The target is a winged helix-turn-helix domain-containing protein from Brucella, and the sequence used may represent a single domain of it.

Target sequence: MTSANLENLSKSQLIERIDELEFRLREMQPKHSDVLMAAWVFDIPKQMAEALCALRKSKRLEKNQLLAACAGRDALANGDTKLADVVICKLRKKLAGTPINIKTIWGVGYEMTAGFDYFDEKIEERRYR

The site spans a helical face bearing Lys63, Asp85, Cys89, Arg92 and Lys93, and neighboring strands bearing Arg60, Glu62, Lys103, Ile105, Val108 and Glu111. Trp106 and Gly107 lie in a loop between strands. The binder is an antibody Fv of 224 residues.

Starting design: VH: EVQLVESGGGLVQPGGSLRLSCAASGFDLDIDDMSWVRQAPGKGLEWVSVIYPIGEIKYADSVKGRFTISRHNSKNTLYLQMNSLRAEDTAVYYCARYGSSDIVWGQGTTVTVSS VL: DIVMTQSPSFLSASVGDRVTITCRASQGIDSYYLAWYQQKPGKAPKLLIYAASRLQSGVPSRFSGSGSGTEFTLTISSLQPEDFATYYCQQSYDTDHITFGQGTKLEIK

Here is the predicted structure of the unmutated complex.
């Protein structure tokens, strides 16, 4: 990034800079986040997709970690720990019939124990379409 | 308040049947792992059966084929249908809920199999 | 099945003693799936320790757990009269066959 002050550039220089930035943005735009891809692939709301992607990434999440990933810091601060359980319950129902398995760690949280390759393959298939 | 209350225990002759109930309050049954655990007089804890949230069921070998775990989500009640009862099935039967936050047990219901 | 073997099966100790109960698994288990329970006569089991070493809310700090792999311990650092009970370990690592240790009966002199 140049240190040049944009206010000092000529109109033609500014147009060239805008064209360059628009090109860079378009090159970055084709990639969808894993969350958006998971939401499409599994026909699930964003909150469930955030939970699923967090579990795929970390495999094992304590309840507070899961709540932070899918419901944000305010839910965690308010002690809304049951929200994570409801999200997982709904997610399990949506994943029924797939190889993906989410196991409860009694007293701790949740662990994704199967279906890693299936998840990765389904996300990658969506990228090409 | 999470609470589990068992009922349906009693005296039954060998070869008989009983259905145990576990009424749950404070949570929905299909969120957590739900289990039956028994304890024969003067003996230790023995796992009997589990039903997982999506409906997968497992049994201890000692009861397989004779006992059936089930749940009725709208009544928020877990069941254990016990058939072909034997003297060795005499025990206190506990309902247990295994969640991500805690583990909760009922008070138990007593089954006595005797002629 | 993963067999859980506790030792000792019976223990008598005085108030103030340090007590250790061992639970051995027949194969290695993830410590996250190891729990300890206290059971008093006529009552349902009460959770003491989960994930091998994490103290359940409301349980006195004199209780602690440790271990990994095949060997796990429950320790009571200074035994109290209300600690008279039977103690069980439980594994949920094997989702097909959940198993308990045979129990350790602790009597207070």
């Amino acid at each position: 990034m140049t240190s040049a002050n944009l206010e000092n550039l000529s109109k033609s220089q500014l147009i060239e800079r805008i064209d360059e930035l628009e090109f860079r943005l378009r090159e970055m735009q084709p990639k969808h986040s894993d969350v958006l891809m998971a939401a499409w692939v599994f026909d699930i709301p964003k909150q469930m997709a955030e939970a699923l992607c967090a579990l795929r990434k970390s495999k094992r999440l304590e309840k507070n970690q899961l709540l932070a990933a899918c419901a944000g810091r305010d839910a965690l601060a308010n002690g809304d720990t049951k929200l994570a359980d409801v999200v997982i319950c709904k997610l399990r129902k949506k994943l029924a019939g797939t190889p993906i398995n989410i196991k409860t760690i009694w007293g701790v949280g949740y662990e994704m124990t199967a279906g890693f390759d299936y998840f990765d393959e389904k996300i990658e298939e969506r990228r090409y379409r | 308040e999470v609470q589990l209350v068992e009922s349906g225990g009693g005296l039954v002759q060998p070869g008989g049947s009983l259905r145990l109930s576990c009424a749950a309050s404070g949570f929905d049954l299909d969120i957590d792992d739900m289990s039956w655990v028994r304890q024969a007089p003067g003996k230790g804890l023995e796992w009997v059966s589990v039903i997982y949230p999506i409906g997968e069921i497992k049994y201890a070998d000692s009861v397989k084929g004779r006992f059936t775990i089930s749940r009725h989500n709208s009544k928020n009640t877990l069941y254990l249908q016990m058939n072909s009862l034997r003297a060795e099935d005499t025990a206190v039967y506990y309902c247990a809920r295994y969640g991500s936050s805690d583990i909760v047990w009922g008070q138990g219901t007593t089954v006595t199999v005797s002629s | 099945d993963i067999v859980m073997t506790q030792s000792p099966s019976f223990l008598s100790a005085s108030v103030g003693d340090r007590v250790t109960i061992t639970c051995r698994a027949s194969q290695g288990i993830d410590s996250y799936y190891l729990a300890w329970y206290q059971q008093k006569p006529g009552k349902a089991p009460k959770l003491l320790i989960y994930a091998a070493s994490r103290l359940q809310s409301g349980v006195p700090s004199r209780f602690s757990g440790s271990g990994s792999g095949t060997e796990f311990t429950l320790t009571i650092s200074s035994l109290q009269p209300e600690d008279f009970a039977t103690y069980y370990c439980q594994q949920s690592y094997d989702t097909d066959h959940i198993t308990f240790g045979q129990g350790t009966k602790l009597e207070i002199k």

Heavy- and light-chain residues carry the prefixes H: and L: and are numbered sequentially along each chain; target residues have no prefix. Structures and binding outcomes alike are computed here, not measured. Each candidate is made from and compared with the reference, the best design up to that point.

The first candidate has aspartate in place of L:Tyr32 and phenylalanine in place of L:Tyr50. The former tyrosine, in CDR-L1, rests against Arg60, Ile105 and Val108; the latter, in the framework, against Gly107 and Val108. The pair is predicted to bind more weakly and is set aside. Phenylalanine preserves the contacts at its position, while aspartate forms a salt bridge with Arg60 but leaves Ile105 and Val108. Lost nonpolar packing is a plausible cause, although the replacements are not separated here.

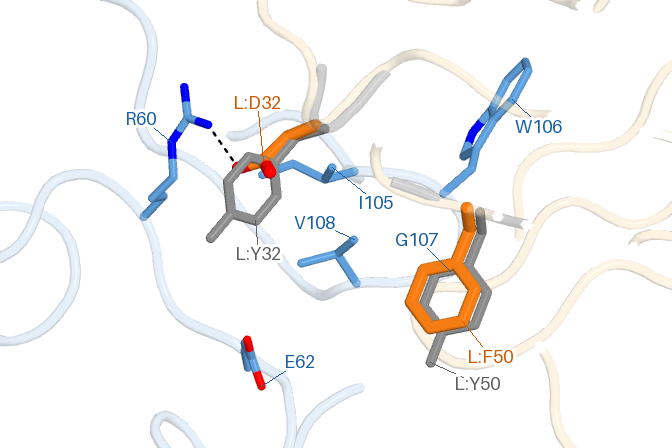
Aspartate in place of L:Tyr32 and phenylalanine in place of L:Tyr50 near Arg60, Ile105, Gly107 and Val108, with old side chains gray, new ones orange and target residues blue. Dashes in these pictures mark polar contacts in a single prediction; the text counts only contacts that most of the models share.

Serine is tried in place of L:His97, a CDR-L3 residue with no lasting target contact. This candidate is predicted to bind more tightly and becomes the reference. The serine makes no stable contact either, so the interface does not explain the gain; an effect on the loop's shape is possible.

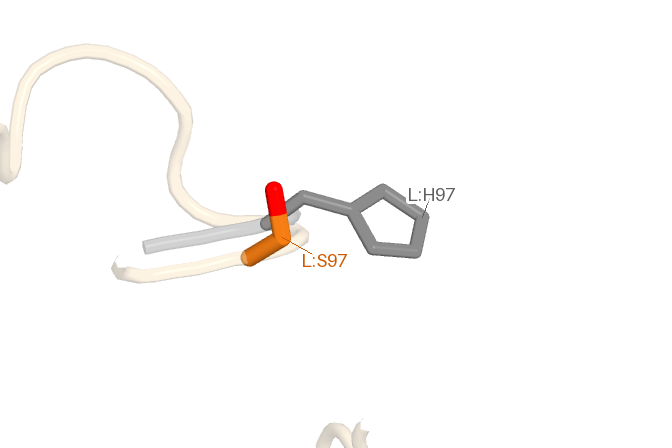
Serine in place of L:His97, with no target residue near enough to be drawn.

In CDR-H1, histidine takes the place of H:Asp33, which hydrogen-bonds to Trp106. Binding is predicted to be much weaker, and the aspartate stays. No reliable bound structure emerges. A compact carboxylate is a good hydrogen-bond acceptor, and the bulkier imidazole may be unable to take over that role.

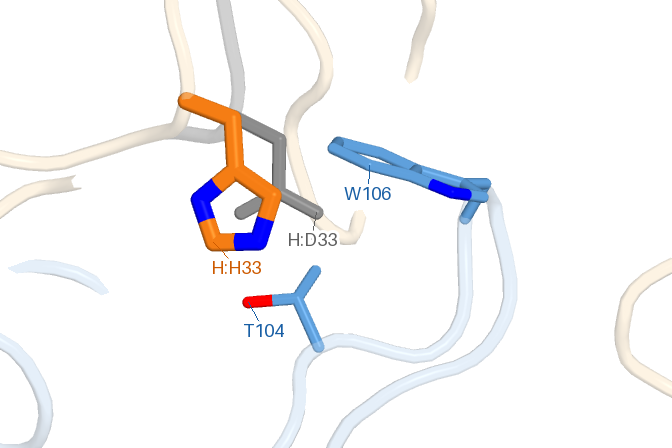
Histidine in place of H:Asp33, beside Thr104 and Trp106.

Another candidate has asparagine in place of H:Tyr98, a CDR-H3 residue that lies against Trp106. It is predicted to bind more weakly and is not kept. Asparagine still touches Trp106, and H:Ile31 gains contact with Asp85, but a small amide probably offers the indole a poorer surface than the tyrosine ring does.

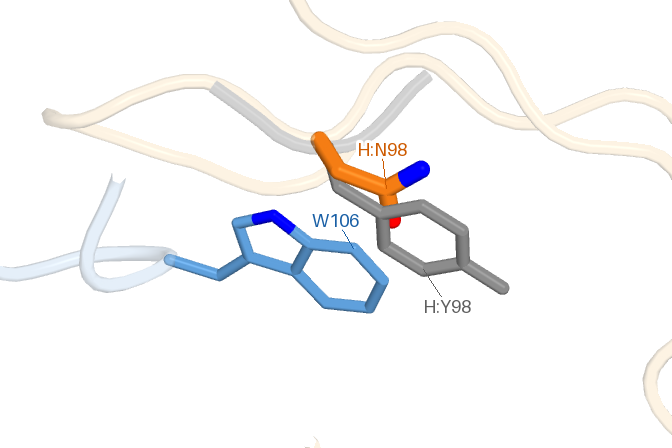
Asparagine in place of H:Tyr98, next to Trp106.

Aspartate in place of L:Tyr32 is now tested alone, removing the ring that covers Arg60, Ile105 and Val108. The candidate is predicted to bind much more weakly, leaving the reference unchanged. Again only a salt bridge with Arg60 remains at this position. The ion pair apparently cannot repay the loss of packing over the nonpolar strand residues.

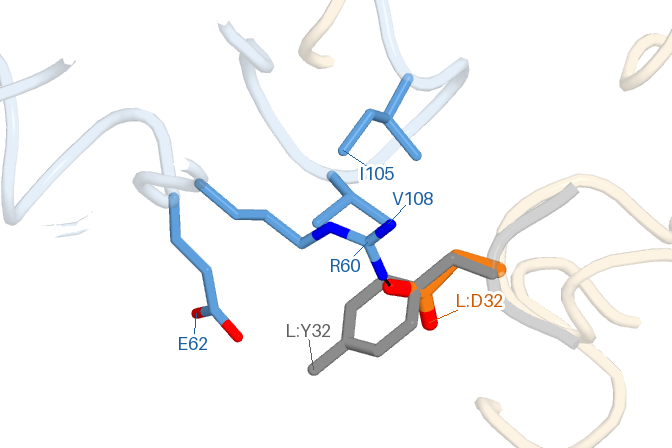
Aspartate in place of L:Tyr32, with Arg60, Glu62, Ile105 and Val108.

Within CDR-L3, asparagine is put in place of L:Ser92 and aspartate in place of L:Thr95. The serine touches Trp106 and shares a backbone hydrogen bond with Lys103, against which the threonine rests. Tighter binding is predicted, and both replacements enter the reference. Asparagine keeps the serine's interactions, and aspartate forms a salt bridge with Lys103. Elsewhere, L:Arg54 comes into contact with Val108 and L:Gln90 with Trp106. Pairing the lysine's charge while preserving nearby packing is a likely benefit, but neither replacement can be credited alone.

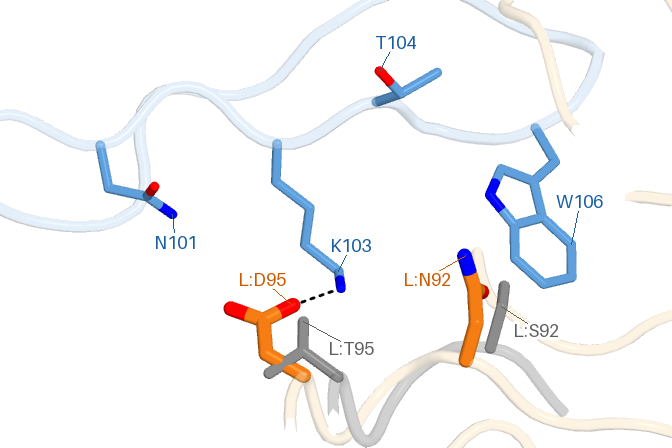
Asparagine in place of L:Ser92 and aspartate in place of L:Thr95, near Asn101, Lys103, Thr104 and Trp106.

Glutamate in place of L:Asp30 is combined with valine in place of L:Ile98. The CDR-L1 aspartate pairs with Arg60, and the CDR-L3 isoleucine touches Trp106. This combination is predicted to bind more weakly and is dropped. Both interactions survive, so the contacts give no clear explanation. A more flexible acid or a smaller surface against the indole could be responsible.

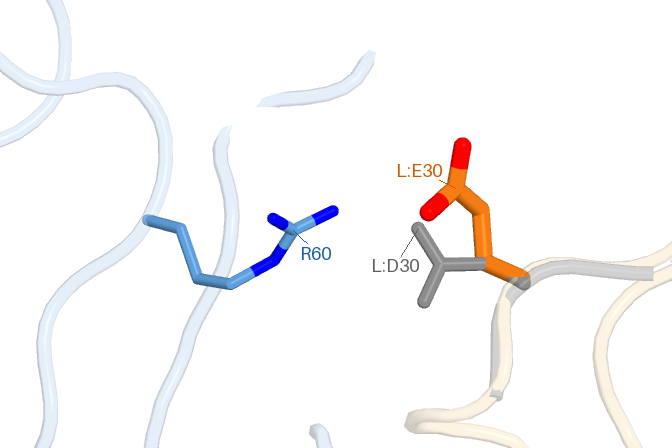
Glutamate in place of L:Asp30, beside Arg60.

Arginine is introduced in place of both L:Tyr32, which packs against Arg60, Ile105 and Val108, and L:Tyr93, a CDR-L3 residue that only grazes Lys103. The candidate is predicted to bind much more weakly, and both tyrosines are retained. Its position on the target is uncertain. Positive charges near Arg60 and Lys103 may be repelled, and the ring at L:32 is lost as well.

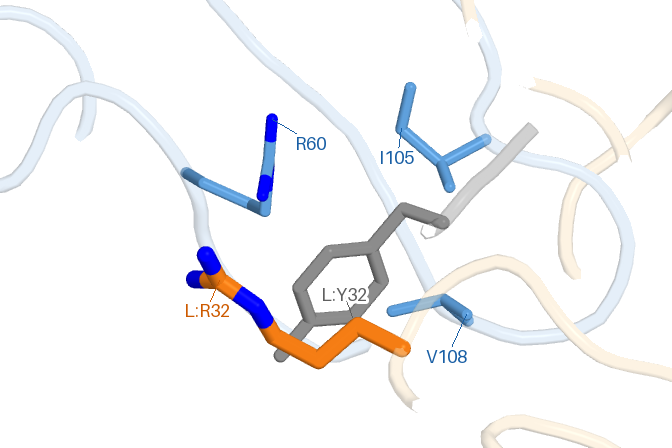
Arginine in place of L:Tyr32, with Arg60, Ile105 and Val108.

Glutamine is then placed at H:98 in place of the tyrosine that meets Trp106. Much weaker binding is predicted, so the reference stands. Glutamine touches Trp106, H:Ser101 gains packing with Lys63, and L:Tyr93 regains a backbone hydrogen bond with Lys103, while L:Arg54 leaves Val108. As with asparagine, an amide seems a poor substitute for the ring even when contact persists.

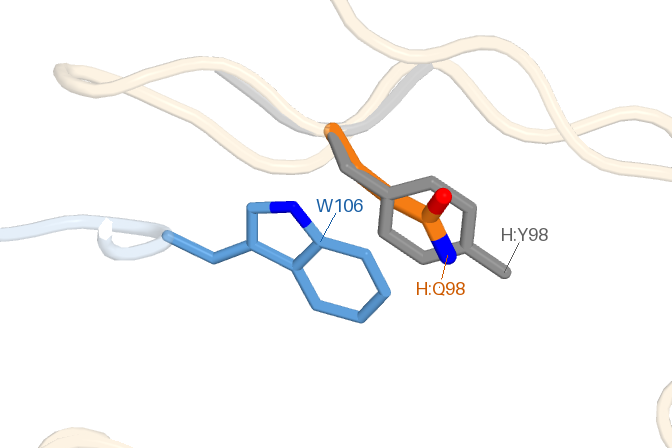
Glutamine in place of H:Tyr98, next to Trp106.

A CDR-L1 candidate has histidine in place of L:Tyr32 and leucine in place of L:Tyr33. The first tyrosine covers Arg60, Ile105 and Val108; the second lies along Lys103 and Ile105 and hydrogen-bonds to Glu111. Together these replacements are predicted to weaken binding greatly, and neither is kept. The complex cannot be modelled with confidence. Histidine offers a smaller, more polar ring and leucine has no hydroxyl for Glu111, so both may contribute.

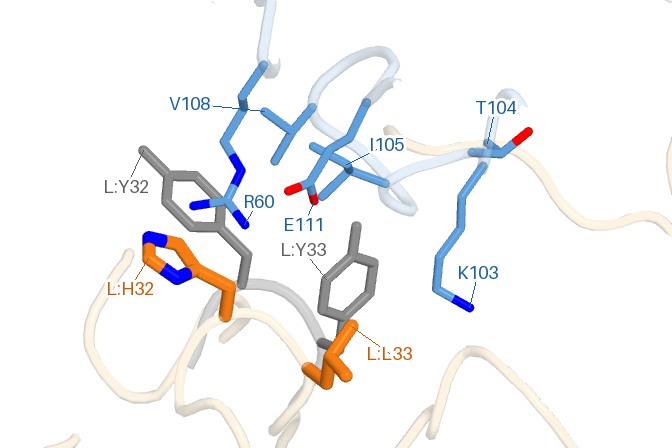
Histidine in place of L:Tyr32 and leucine in place of L:Tyr33, laid onto the earlier design's pose near Arg60, Lys103, Ile105, Val108 and Glu111.

Lysine in place of H:Pro53, which touches Arg92 from CDR-H2, accompanies tryptophan in place of H:Tyr98, the neighbor of Trp106. This candidate is predicted to bind much more weakly and is discarded. The new tryptophan still meets Trp106. The lysine contacts Cys89 and Arg92 and hydrogen-bonds to Tyr110, but brings its charge close to that of Arg92. H:Asp32 now approaches Asp85, and L:Asp30 approaches Glu111, also like-charged pairs. L:Tyr93 regains its backbone bond with Lys103, but the contacts of H:Asp30 with Lys93, H:Ile31 with Cys89 and L:Arg54 with Val108 disappear. Repulsion, added bulk or both may shift the interface.

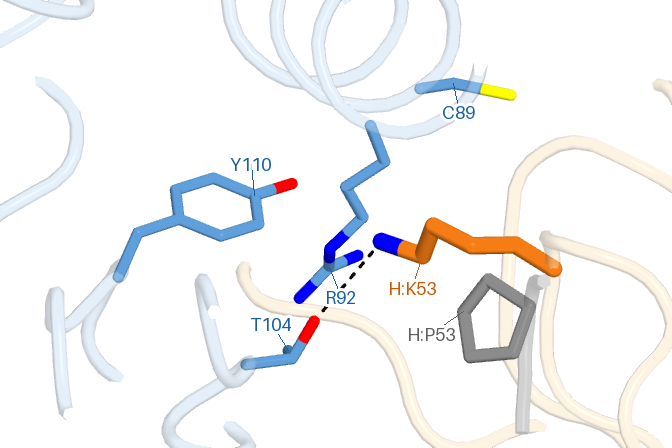
Lysine in place of H:Pro53, among Cys89, Arg92, Thr104 and Tyr110.

Glutamate is tested in place of H:Gly99, together with lysine in place of L:Arg54. The CDR-H3 glycine makes a main-chain hydrogen bond with Gly107, and the CDR-L2 arginine pairs with Glu62 and touches Val108. The prediction is for much weaker binding, and the reference is kept. No dependable binding geometry is found. A side chain at H:99 may obstruct the close approach of the backbones or be repelled by Asp85, though the lysine could share responsibility.

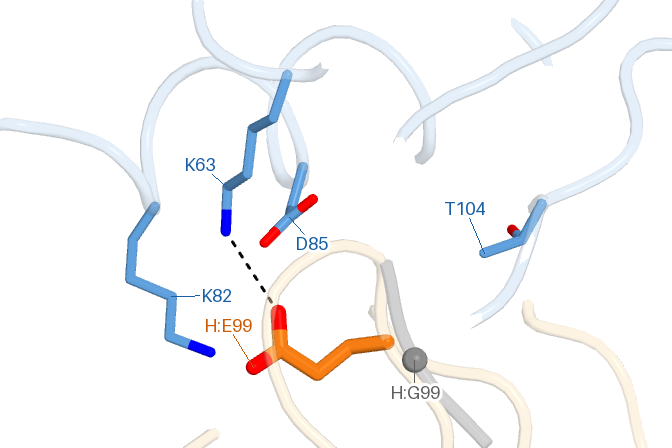
Glutamate in place of H:Gly99, with Lys63, Lys82, Asp85 and Thr104.

Histidine in place of H:Lys58 is paired with leucine in place of L:Tyr50. The CDR-H2 lysine has no persistent target contact, whereas the framework tyrosine rests on Gly107 and Val108. The candidate is predicted to bind more tightly and becomes the reference. Histidine also stays clear of the target, and leucine contacts Trp106 rather than the tyrosine's partners. Added nonpolar packing against the indole may account for the gain, but an indirect effect of the histidine cannot be excluded.

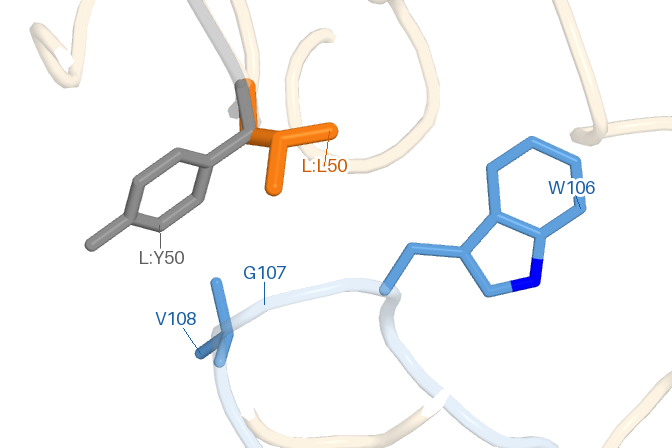
Leucine in place of L:Tyr50, near Trp106, Gly107 and Val108.

Glutamate takes the place of H:Ser101, which hydrogen-bonds to Lys63 from CDR-H3, and tryptophan the place of L:Asp30, the salt-bridge partner of Arg60. The pair is predicted to bind much more weakly and is not carried forward. Glutamate packs against Lys63 and forms a salt bridge with it, while tryptophan scarcely reaches Arg60. Losing the Arg60 ion pair may outweigh the new one, or glutamate may sit poorly near Asp85.

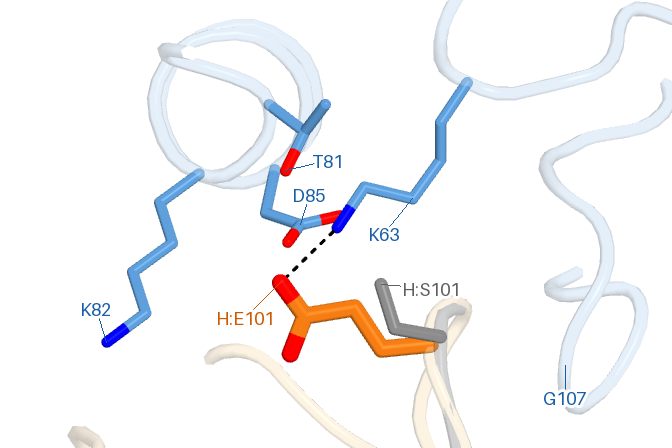
Glutamate in place of H:Ser101, with Lys63, Thr81, Lys82, Asp85 and Gly107.

The best design overall therefore carries H:His58, L:Leu50, L:Asn92, L:Asp95 and L:Ser97. It is predicted to bind much more tightly than the starting design, with a confidently modelled interface.

Final design: VH: EVQLVESGGGLVQPGGSLRLSCAASGFDLDIDDMSWVRQAPGKGLEWVSVIYPIGEIHYADSVKGRFTISRHNSKNTLYLQMNSLRAEDTAVYYCARYGSSDIVWGQGTTVTVSS VL: DIVMTQSPSFLSASVGDRVTITCRASQGIDSYYLAWYQQKPGKAPKLLILAASRLQSGVPSRFSGSGSGTEFTLTISSLQPEDFATYYCQQNYDDDSITFGQGTKLEIK

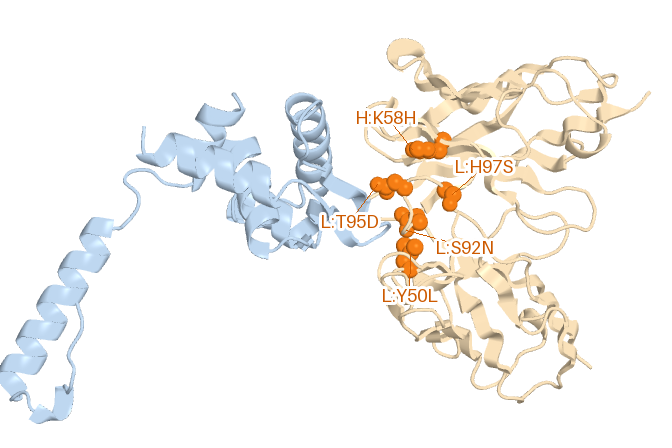
The whole final complex, with the target pale blue, the binder pale orange and the side chains that differ from the start shown as orange spheres.

The predictions favor a binder that surrounds Trp106, with tyrosine at H:98, aliphatic side chains at H:103, L:50 and L:98, and aspartate at H:33 as a hydrogen-bond partner. L:Gln90 and L:Asn92 complete this pocket. Tyrosines at L:32 and L:33 cover the strand surface around Ile105, while H:Gly99 and H:Ser100 bond to the backbone at Gly107 and Val108. On the helix, nonpolar H:Ile31, H:Pro53 and H:Ile54 rest against Cys89 and Arg92. Around this core, the favored design pairs opposite charges: aspartates at H:30, L:30 and L:95 meet Lys93, Arg60 and Lys103, respectively, and L:Arg54 meets Glu62.

The predictions disfavor trading the ring at L:32 for a salt bridge, amides at H:98 and histidine at H:33. Less certainly, because the replacements come in pairs, they also argue against positive charge near Arg60, Arg92 or Lys103 and against glutamate at H:99 or H:101.